The target is bacterial large ribosomal subunit protein bL21.

Target sequence: MYAIVKAGSTQQKVAVGDVIEIDQIATGVGESVTLPVVLVVDGENVSSTGLDKASVTAEVLGGTKGPKIIIQKYKNKTGYKKRQGHRQKYTQVKVTAINA

Starting antibody Fv, numbered sequentially along each chain: VH: QVQLQQSGPRLVRPSQTLSLTCAISGDSVSALARSWSWIRQSPSRGLEWLGRTFYSSSWKNDYAVSVKSRITVNPDTSRNQFTLQLNSVTPEDTALYYCARLISGYRETYYDYWGQGTLVTVSS VL: QSALTQPASVSGSPGQSITISCTGTSSDPGIIDFVSWYQQHPDKAPKVLLYDVTSRASGVSSRFSGSKSGNTASLTISGLQAEDQADYHCSSVINGRYWVFGGGTKLTVL

Folding the sequences together gives this model.
């Protein structure tokens, strides 16, 4: 069984036990949160029914920042060092339940 | 409807332990997606969050750094309440103490129910 | 000093709009991304007005609105009324573990 969730700007495929990153939320570390569900797949069944019956629950693990985008290829500190110091803020969560 | 009812002494001597109780009706102290906090208010410091307890797979706590060495917040599921213990109090702990529920939805996180407040004076 | 800074007082006349600021004091600009606002009348517990910067809690008048810019969140009260005279507190969370409040703002309705 897996679900597609959309928490922020992207959709993610999740199963129980997965650790994923979602756009930052204020929910406290160690708490449970219900994630917005796009669809649920249970074996051969695909459901995007009234959504009020489907749920994905996760435990908040902590805040993270995305990778800092750094140019690769340091060649002796010359040339192509191109820095783009951008970090997106995320909350790391562990999926604890998927209900159809 | 949810109500938080506080009880506890209003006068505590320096070096003693301040103990307050917050009884919950209309909700469970062990319910998911919420946590149970103690918040105090004084003229000099305004509102100050002290700590919380909550249940998610197990009982958990978070405490403000300023009081971490002296504070304990405990649930009592049999009486549906939670308590504050603040050890080794000084006159600087004199404040109006509130208990409060923090609701925690996906994008909906705030303190929605508060106790009536207990003015605690720490004095000789 | 609190991680959130508010002016000590503001004032306005009935019918005017006023704005109360809540500024992060650290290098963590994310602190104002989840600001909530509380109204507190004398001898009463605080009551939530806004959460998630701009969202109104149930039953809160549309005269109360929120915004943010840079490292500052703002509460705006339009059509000021005598009943709006109260203390106003902003609040947020640091690292998902530590809740903080601003120092509070006393609003006087002239």
């Amino acid at each position: 069984m897996y679900a597609i969730v959309k928490a922020g700007s992207t959709q993610q495929k999740v199963a129980v036990g997965d650790v994923i990153e979602i756009d930052q939320i204020a929910t406290g570390v160690g708490e449970s949160v219900t994630l917005p569900v796009v669809l649920v797949v249970d074996g051969e069944n695909v459901s995007s029914t009234g959504l009020d019956k489907a749920s994905v629950t996760a435990e908040v693990l902590g805040g993270t920042k995305g990778p800092k985008i750094i140019i690769q290829k340091y060649k002796n500190k010359t040339g192509y060092k191109k820095r783009q110091g951008h970090r997106q803020k995320y909350t790391q969560v562990k999926v604890t339940a998927i209900n159809a | 409807q949810v109500q938080l009812q506080q009880s506890g002494p209003r006068l505590v001597r320096p070096s003693q332990t301040l103990s307050l109780t917050c009884a919950i009706s209309g909700d469970s102290v062990s319910a998911l997606a919420r946590s149970w906090s103690w918040i105090r208010q004084s003229p000099s410091r305004g509102l100050e969050w002290l700590g919380r307890t909550f249940y998610s797979s197990s009982w958990k706590n978070d405490y403000a750094v300023s009081v971490k060495s002296r504070i304990t917040v405990n649930p009592d599921t049999s009486r549906n309440q939670f308590t504050l213990q603040l050890n080794s109090v000084t006159p600087e702990d004199t404040a109006l103490y509130y208990c409060a529920r923090l609701i925690s939805g996906y994008r909906e996180t705030y303190y929605d129910y508060w106790g009536q407040g207990t003015l605690v004076t720490v004095s000789s | 000093q609190s991680a959130l800074t508010q002016p000590a007082s503001v004032s306005g006349s009935p019918g005017q709009s006023i704005t109360i600021s809540c500024t992060g004091t650290s290098s963590d600009p994310g602190i104002i991304d989840f600001v909530s606002w509380y109204q507190q009348h004398p001898d009463k517990a605080p009551k939530v007005l806004l959460y998630d910067v701009t969202s109104r809690a149930s039953g809160v008048s549309s005269r109360f609105s929120g915004s943010k810019s840079g490292n500052t969140a703002s509460l705006t009260i339009s059509g000021l009324q005598a009943e709006d005279q109260a203390d106003y507190h902003c609040s947020s969370v640091i690292n998902g573990r530590y809740w903080v409040f601003g120092g509070g703002t006393k609003l006087t309705v002239l």

However plausible they look, the structures and binding effects here are all computed, not measured.

Note on VL G30→D: predicted binding goes up sharply. The glycine in CDR-L1 only grazes target K89, whereas aspartate forms a salt bridge with it. Pairing those charges is the likely benefit, though the pose also shifts, bringing CDR-H1 against target V33 and T57 and breaking the salt bridge from VH K60 to target E59. This design becomes the current lead.

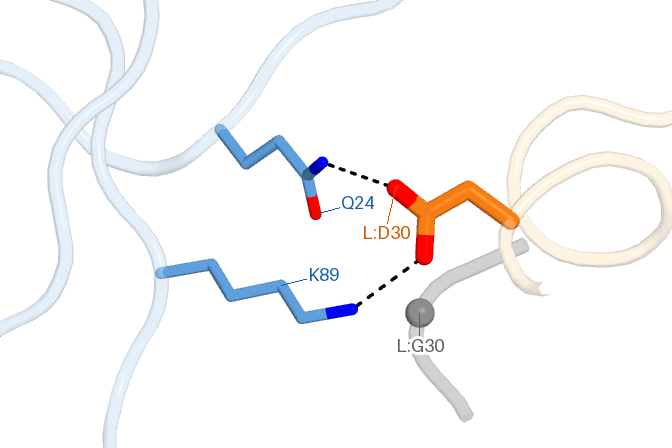
VL G30→D, with the old residue in gray, the new side chain in orange, and target Q24 and K89 in blue. Throughout, dashed lines are the polar contacts of just the one model drawn; the text goes by what most predictions agree on, which may be fewer bonds.

Checked VH L32→V with VH G105→I in silico; the pair looks like an upgrade. In CDR-H1, valine keeps leucine's packing against target T57 but gives up target S32. In CDR-H3, isoleucine only brushes target V33 and T34, as glycine does. Next door, however, VH S104 gains contacts with target T27 and V33, and the VH K60 salt bridge returns. This design alone cannot divide the credit, and both substitutions join the current lead.

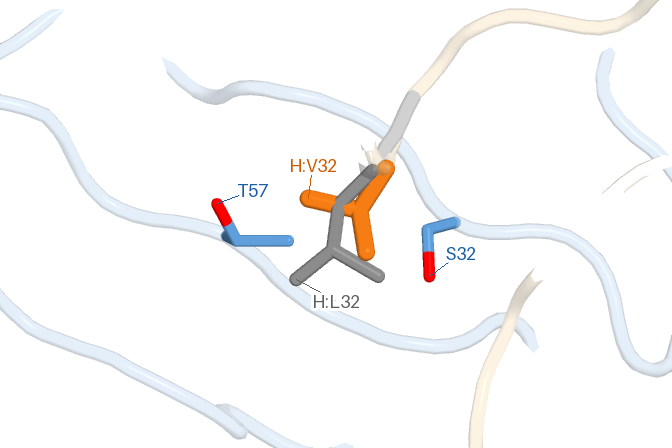
VH L32→V beside target S32 and T57.

According to the model, VH S35→Y leaves binding about the same. This CDR-H1 serine hardly reaches target E31, while tyrosine packs against it and hydrogen-bonds to the backbone of target S32. Meanwhile VH S56 and K60 lose their links to target E59, which may cancel the gain. Serine stays.

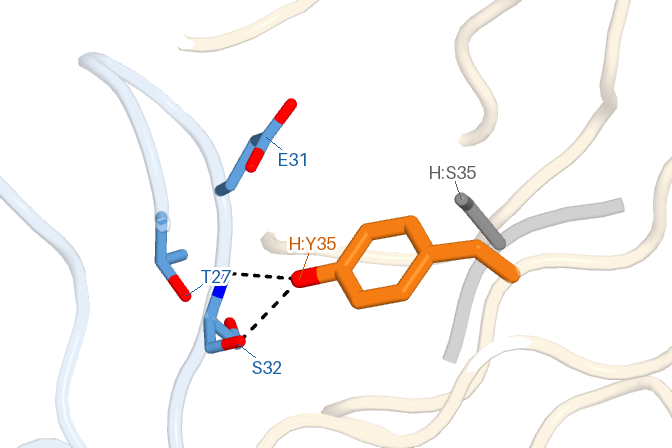
VH S35→Y with target T27, E31 and S32.

In the modelled complex, VH S56→Y is a strongly affinity-reducing substitution. This CDR-H2 serine hydrogen-bonds to the target backbone at G30 and S32, and to the S32 and E59 side chains. Tyrosine lies against target S32 and E59 and keeps the bond to E59, but the backbone bonds disappear, and VH S57 and K60 let go of E59. The ring is probably too bulky for this close polar network, and it is dropped.

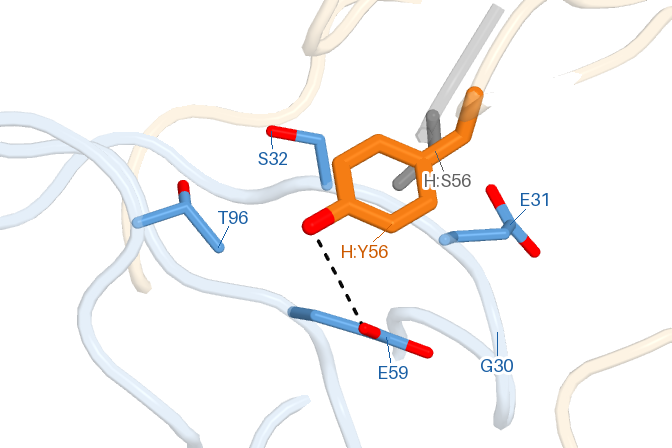
VH S56→Y among target G30, E31, S32 and E59.

When VH V32→H and VH K60→S are introduced into the current lead, predicted binding is essentially unchanged. Histidine keeps the contact with target T57 and adds packing and a hydrogen bond at target S32. Serine loses lysine's hold on target E59 and the G30 backbone, and nearby CDR-H2 hydrogen bonds go too. Gain and loss may offset each other, or both may be minor. Neither substitution is kept.

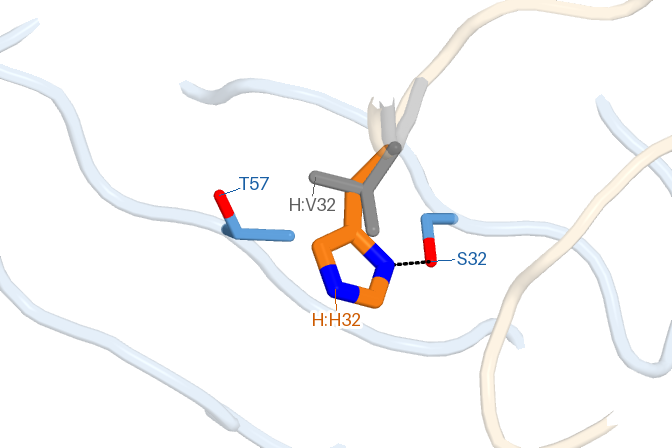
VH V32→H beside target S32 and T57.

VH I105→T yields a binder expected to grip the target less firmly than the current lead. Both side chains merely skim target V33 and T34, so direct contacts do not explain it. VH S104 loses its hydrogen bond to target T27 and VH Y106 its packing against target G8, suggesting that isoleucine helps position its neighbours. Isoleucine stays.

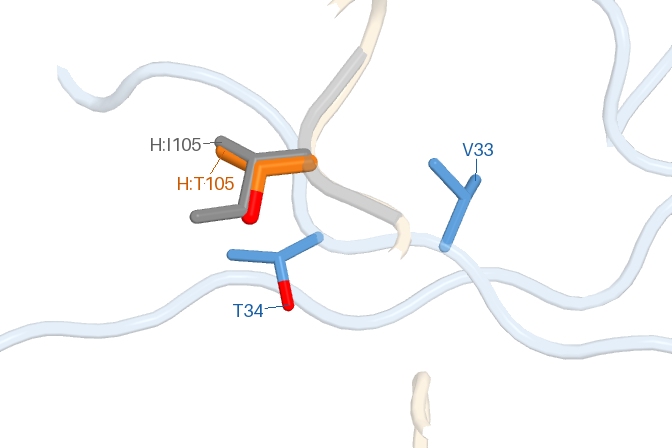
VH I105→T near target V33 and T34.

Note on VH I103→E with VH R107→Y: predicted binding goes down sharply. Neither residue at VH 103 holds a lasting target contact. Further along CDR-H3, arginine's hydrogen bond to the backbone of target Q24 gives way to a glancing tyrosine contact with target I25. CDR-H2 also loses bonds to target S32 and E59. Either substitution could be responsible, and both are discarded.

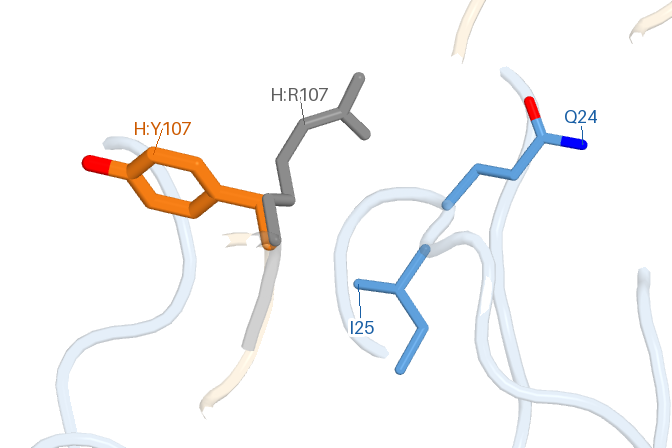
VH R107→Y beside target Q24 and I25.

Checked the reversion VH V32→L in silico; it looks like a wash. Leucine reaches target S32 again as well as T57, while contacts with target E59 and G8 are lost elsewhere. Valine stays, but since undoing it costs so little, VH G105→I probably accounts for the earlier joint gain.

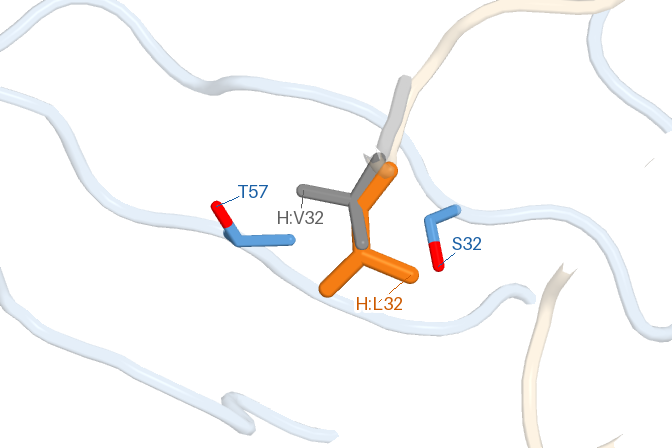
VH V32→L with target S32 and T57.

According to the model, VH A33→W greatly decreases binding. Alanine and tryptophan both rest against target S32 and V33. Elsewhere, VL D30 gains packing with target K89 and VH Y106 loses it with target G8. These small changes hardly explain the drop, though a large indole may be difficult to fit between CDR-H1 and the target strand. Alanine is retained.

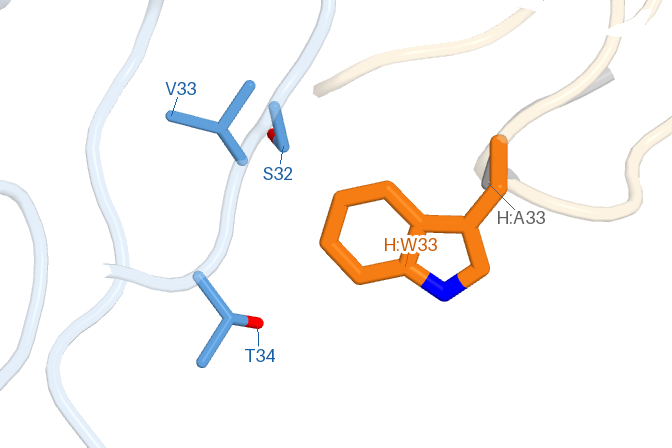
VH A33→W near target S32, V33 and T34, with the old binder laid onto the new pose.

In the modelled complex, VH V32→N is affinity-neutral. Asparagine sits against target T57 as valine does, although VH S56 loses hydrogen bonds to target E59 and the S32 backbone. VH 32 apparently does not need a hydrophobic side chain. The current lead stands.

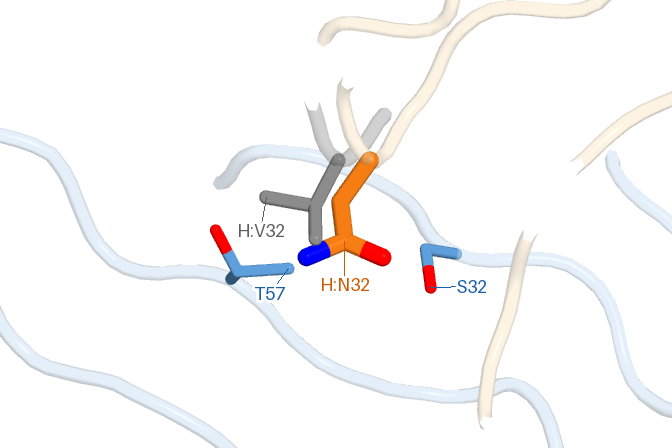
VH V32→N beside target S32 and T57.

When VH Y106→M is introduced into the current lead, predicted binding weakens. This CDR-H3 tyrosine covers a largely hydrophobic patch of target A7, G8, I22, I25 and P36, and hydrogen-bonds to the G8 backbone. Methionine keeps part of that packing and the backbone pairing with target T34, and adds target L35, but loses G8 and I25. A flexible nonpolar chain seems only a partial replacement for a ring with a hydroxyl, and tyrosine stays.

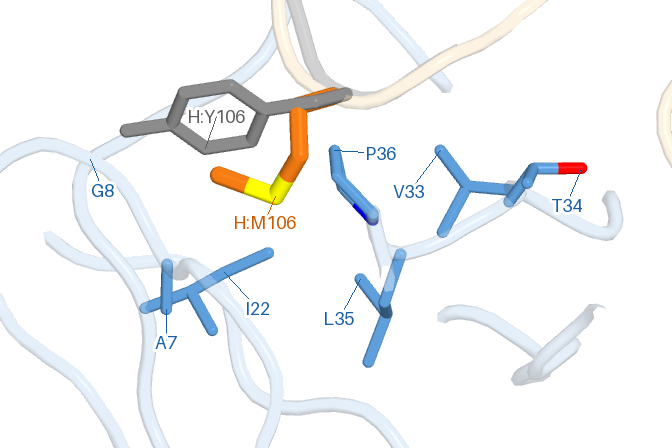
VH Y106→M among target A7, G8, I22, T34, L35 and P36.

VH S35→R with VH Y106→L yields a binder expected to grip far less firmly. Arginine turns serine's faint contact with target E31 into a salt bridge, though acidic VH D62 also ends up near that glutamate. Leucine retains only target I25 and P36, without tyrosine's hydrogen bonds, and CDR-H1 loses packing against target V33 and T57. Poorer coverage of the patch is a plausible cause, but neither substitution is isolated, and neither is kept.

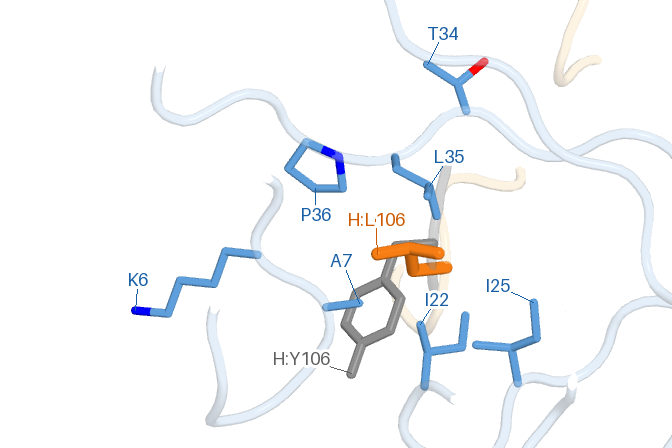
VH Y106→L among target A7, I22, I25, T34 and P36.

Note on VH S35→R with VH Y106→T: predicted binding falls steeply. The model cannot place this binder reliably, so there are no new contacts to interpret. Threonine is presumably too small to cover tyrosine's patch, though arginine may share the blame. The current lead is unchanged.

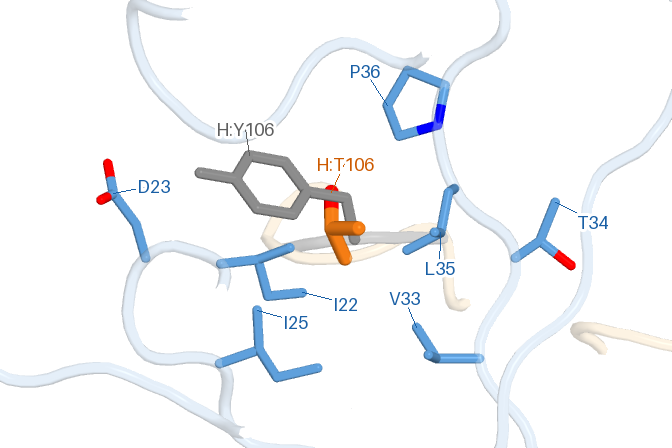
VH Y106→T with target I22, I25, T34 and P36.

Checked VH R107→Y alone in silico; it looks like a major downgrade and is dropped. The binding pose is too uncertain to say what replaces arginine's hydrogen bond to the target Q24 backbone. Still, this substitution is enough for a large predicted loss without VH I103→E.

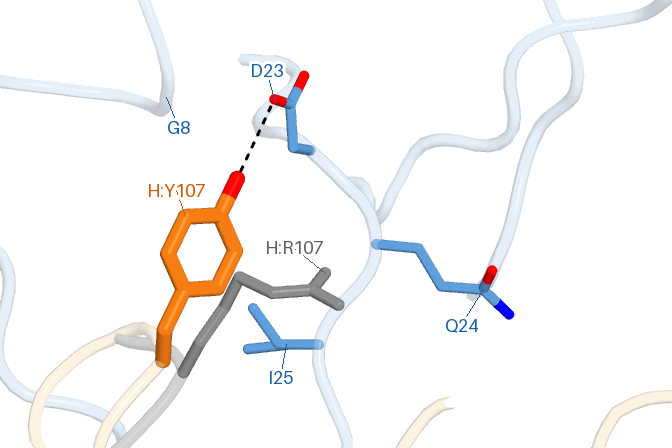
VH R107→Y near target G8, D23, Q24 and I25.

According to the model, VH V32→T with VH R107→Y greatly decreases binding. Valine's packing against target T57 fades to light threonine contact with S32 and T57. Tyrosine again grazes target I25 and lacks the Q24 bond, while hydrogen bonds to target E59 and T27 are lost elsewhere. Given its effect alone, VH R107→Y is the likely cause. Neither substitution is carried forward.

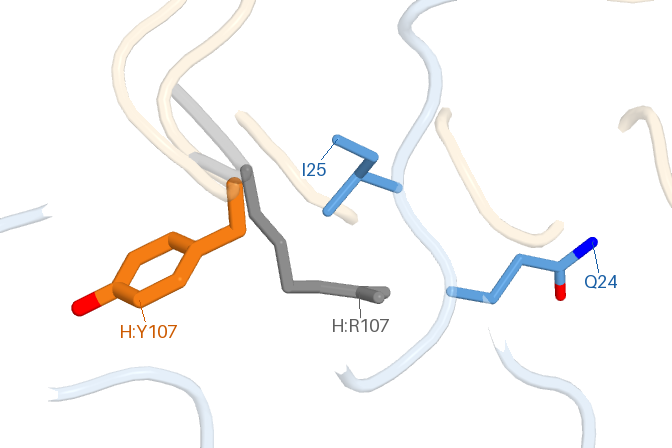
VH R107→Y with target Q24 and I25.

The best design overall carries VL G30→D, VH L32→V and VH G105→I. It is predicted to bind far better than the starting Fv, with a confidently modelled interface.

Final sequence: VH: QVQLQQSGPRLVRPSQTLSLTCAISGDSVSAVARSWSWIRQSPSRGLEWLGRTFYSSSWKNDYAVSVKSRITVNPDTSRNQFTLQLNSVTPEDTALYYCARLISIYRETYYDYWGQGTLVTVSS VL: QSALTQPASVSGSPGQSITISCTGTSSDPDIIDFVSWYQQHPDKAPKVLLYDVTSRASGVSSRFSGSKSGNTASLTISGLQAEDQADYHCSSVINGRYWVFGGGTKLTVL

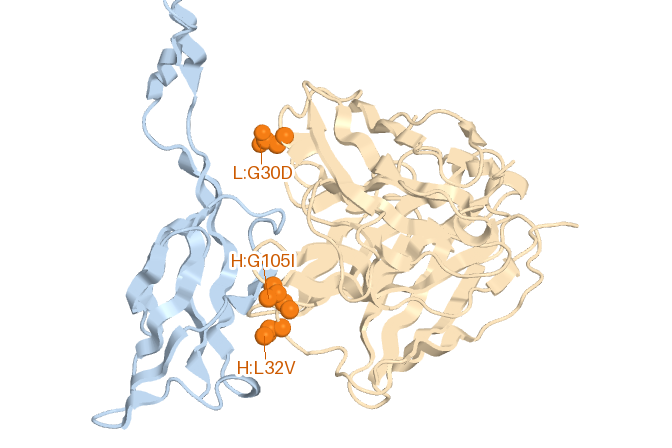
The final complex, with the target in pale blue, the binder in pale orange and the side chains that differ from the start as orange spheres.

Against this target, the predictions favor a hydrophobic anchor supported by backbone hydrogen bonds and paired charges. In CDR-H3, that means tyrosine at VH 106 for the patch around target A7, I22, I25 and P36, and arginine at VH 107 for the Q24 backbone. Isoleucine is preferred at VH 105, probably for its effect on the loop. An acidic residue at VL 30 complements target K89, while basic VH R52 and K60 meet target E31 and E59, although the lysine can go without a net loss when VH 32 is histidine.

The predictions also favor small residues against the target strand from G30 to V33: alanine at VH 33 and a hydrogen-bonding serine at VH 56. VH 32 is more forgiving, accepting valine, leucine or asparagine. Avoid bulky aromatics at VH 33 and 56, tyrosine at VH 107, and trading away the ring at VH 106.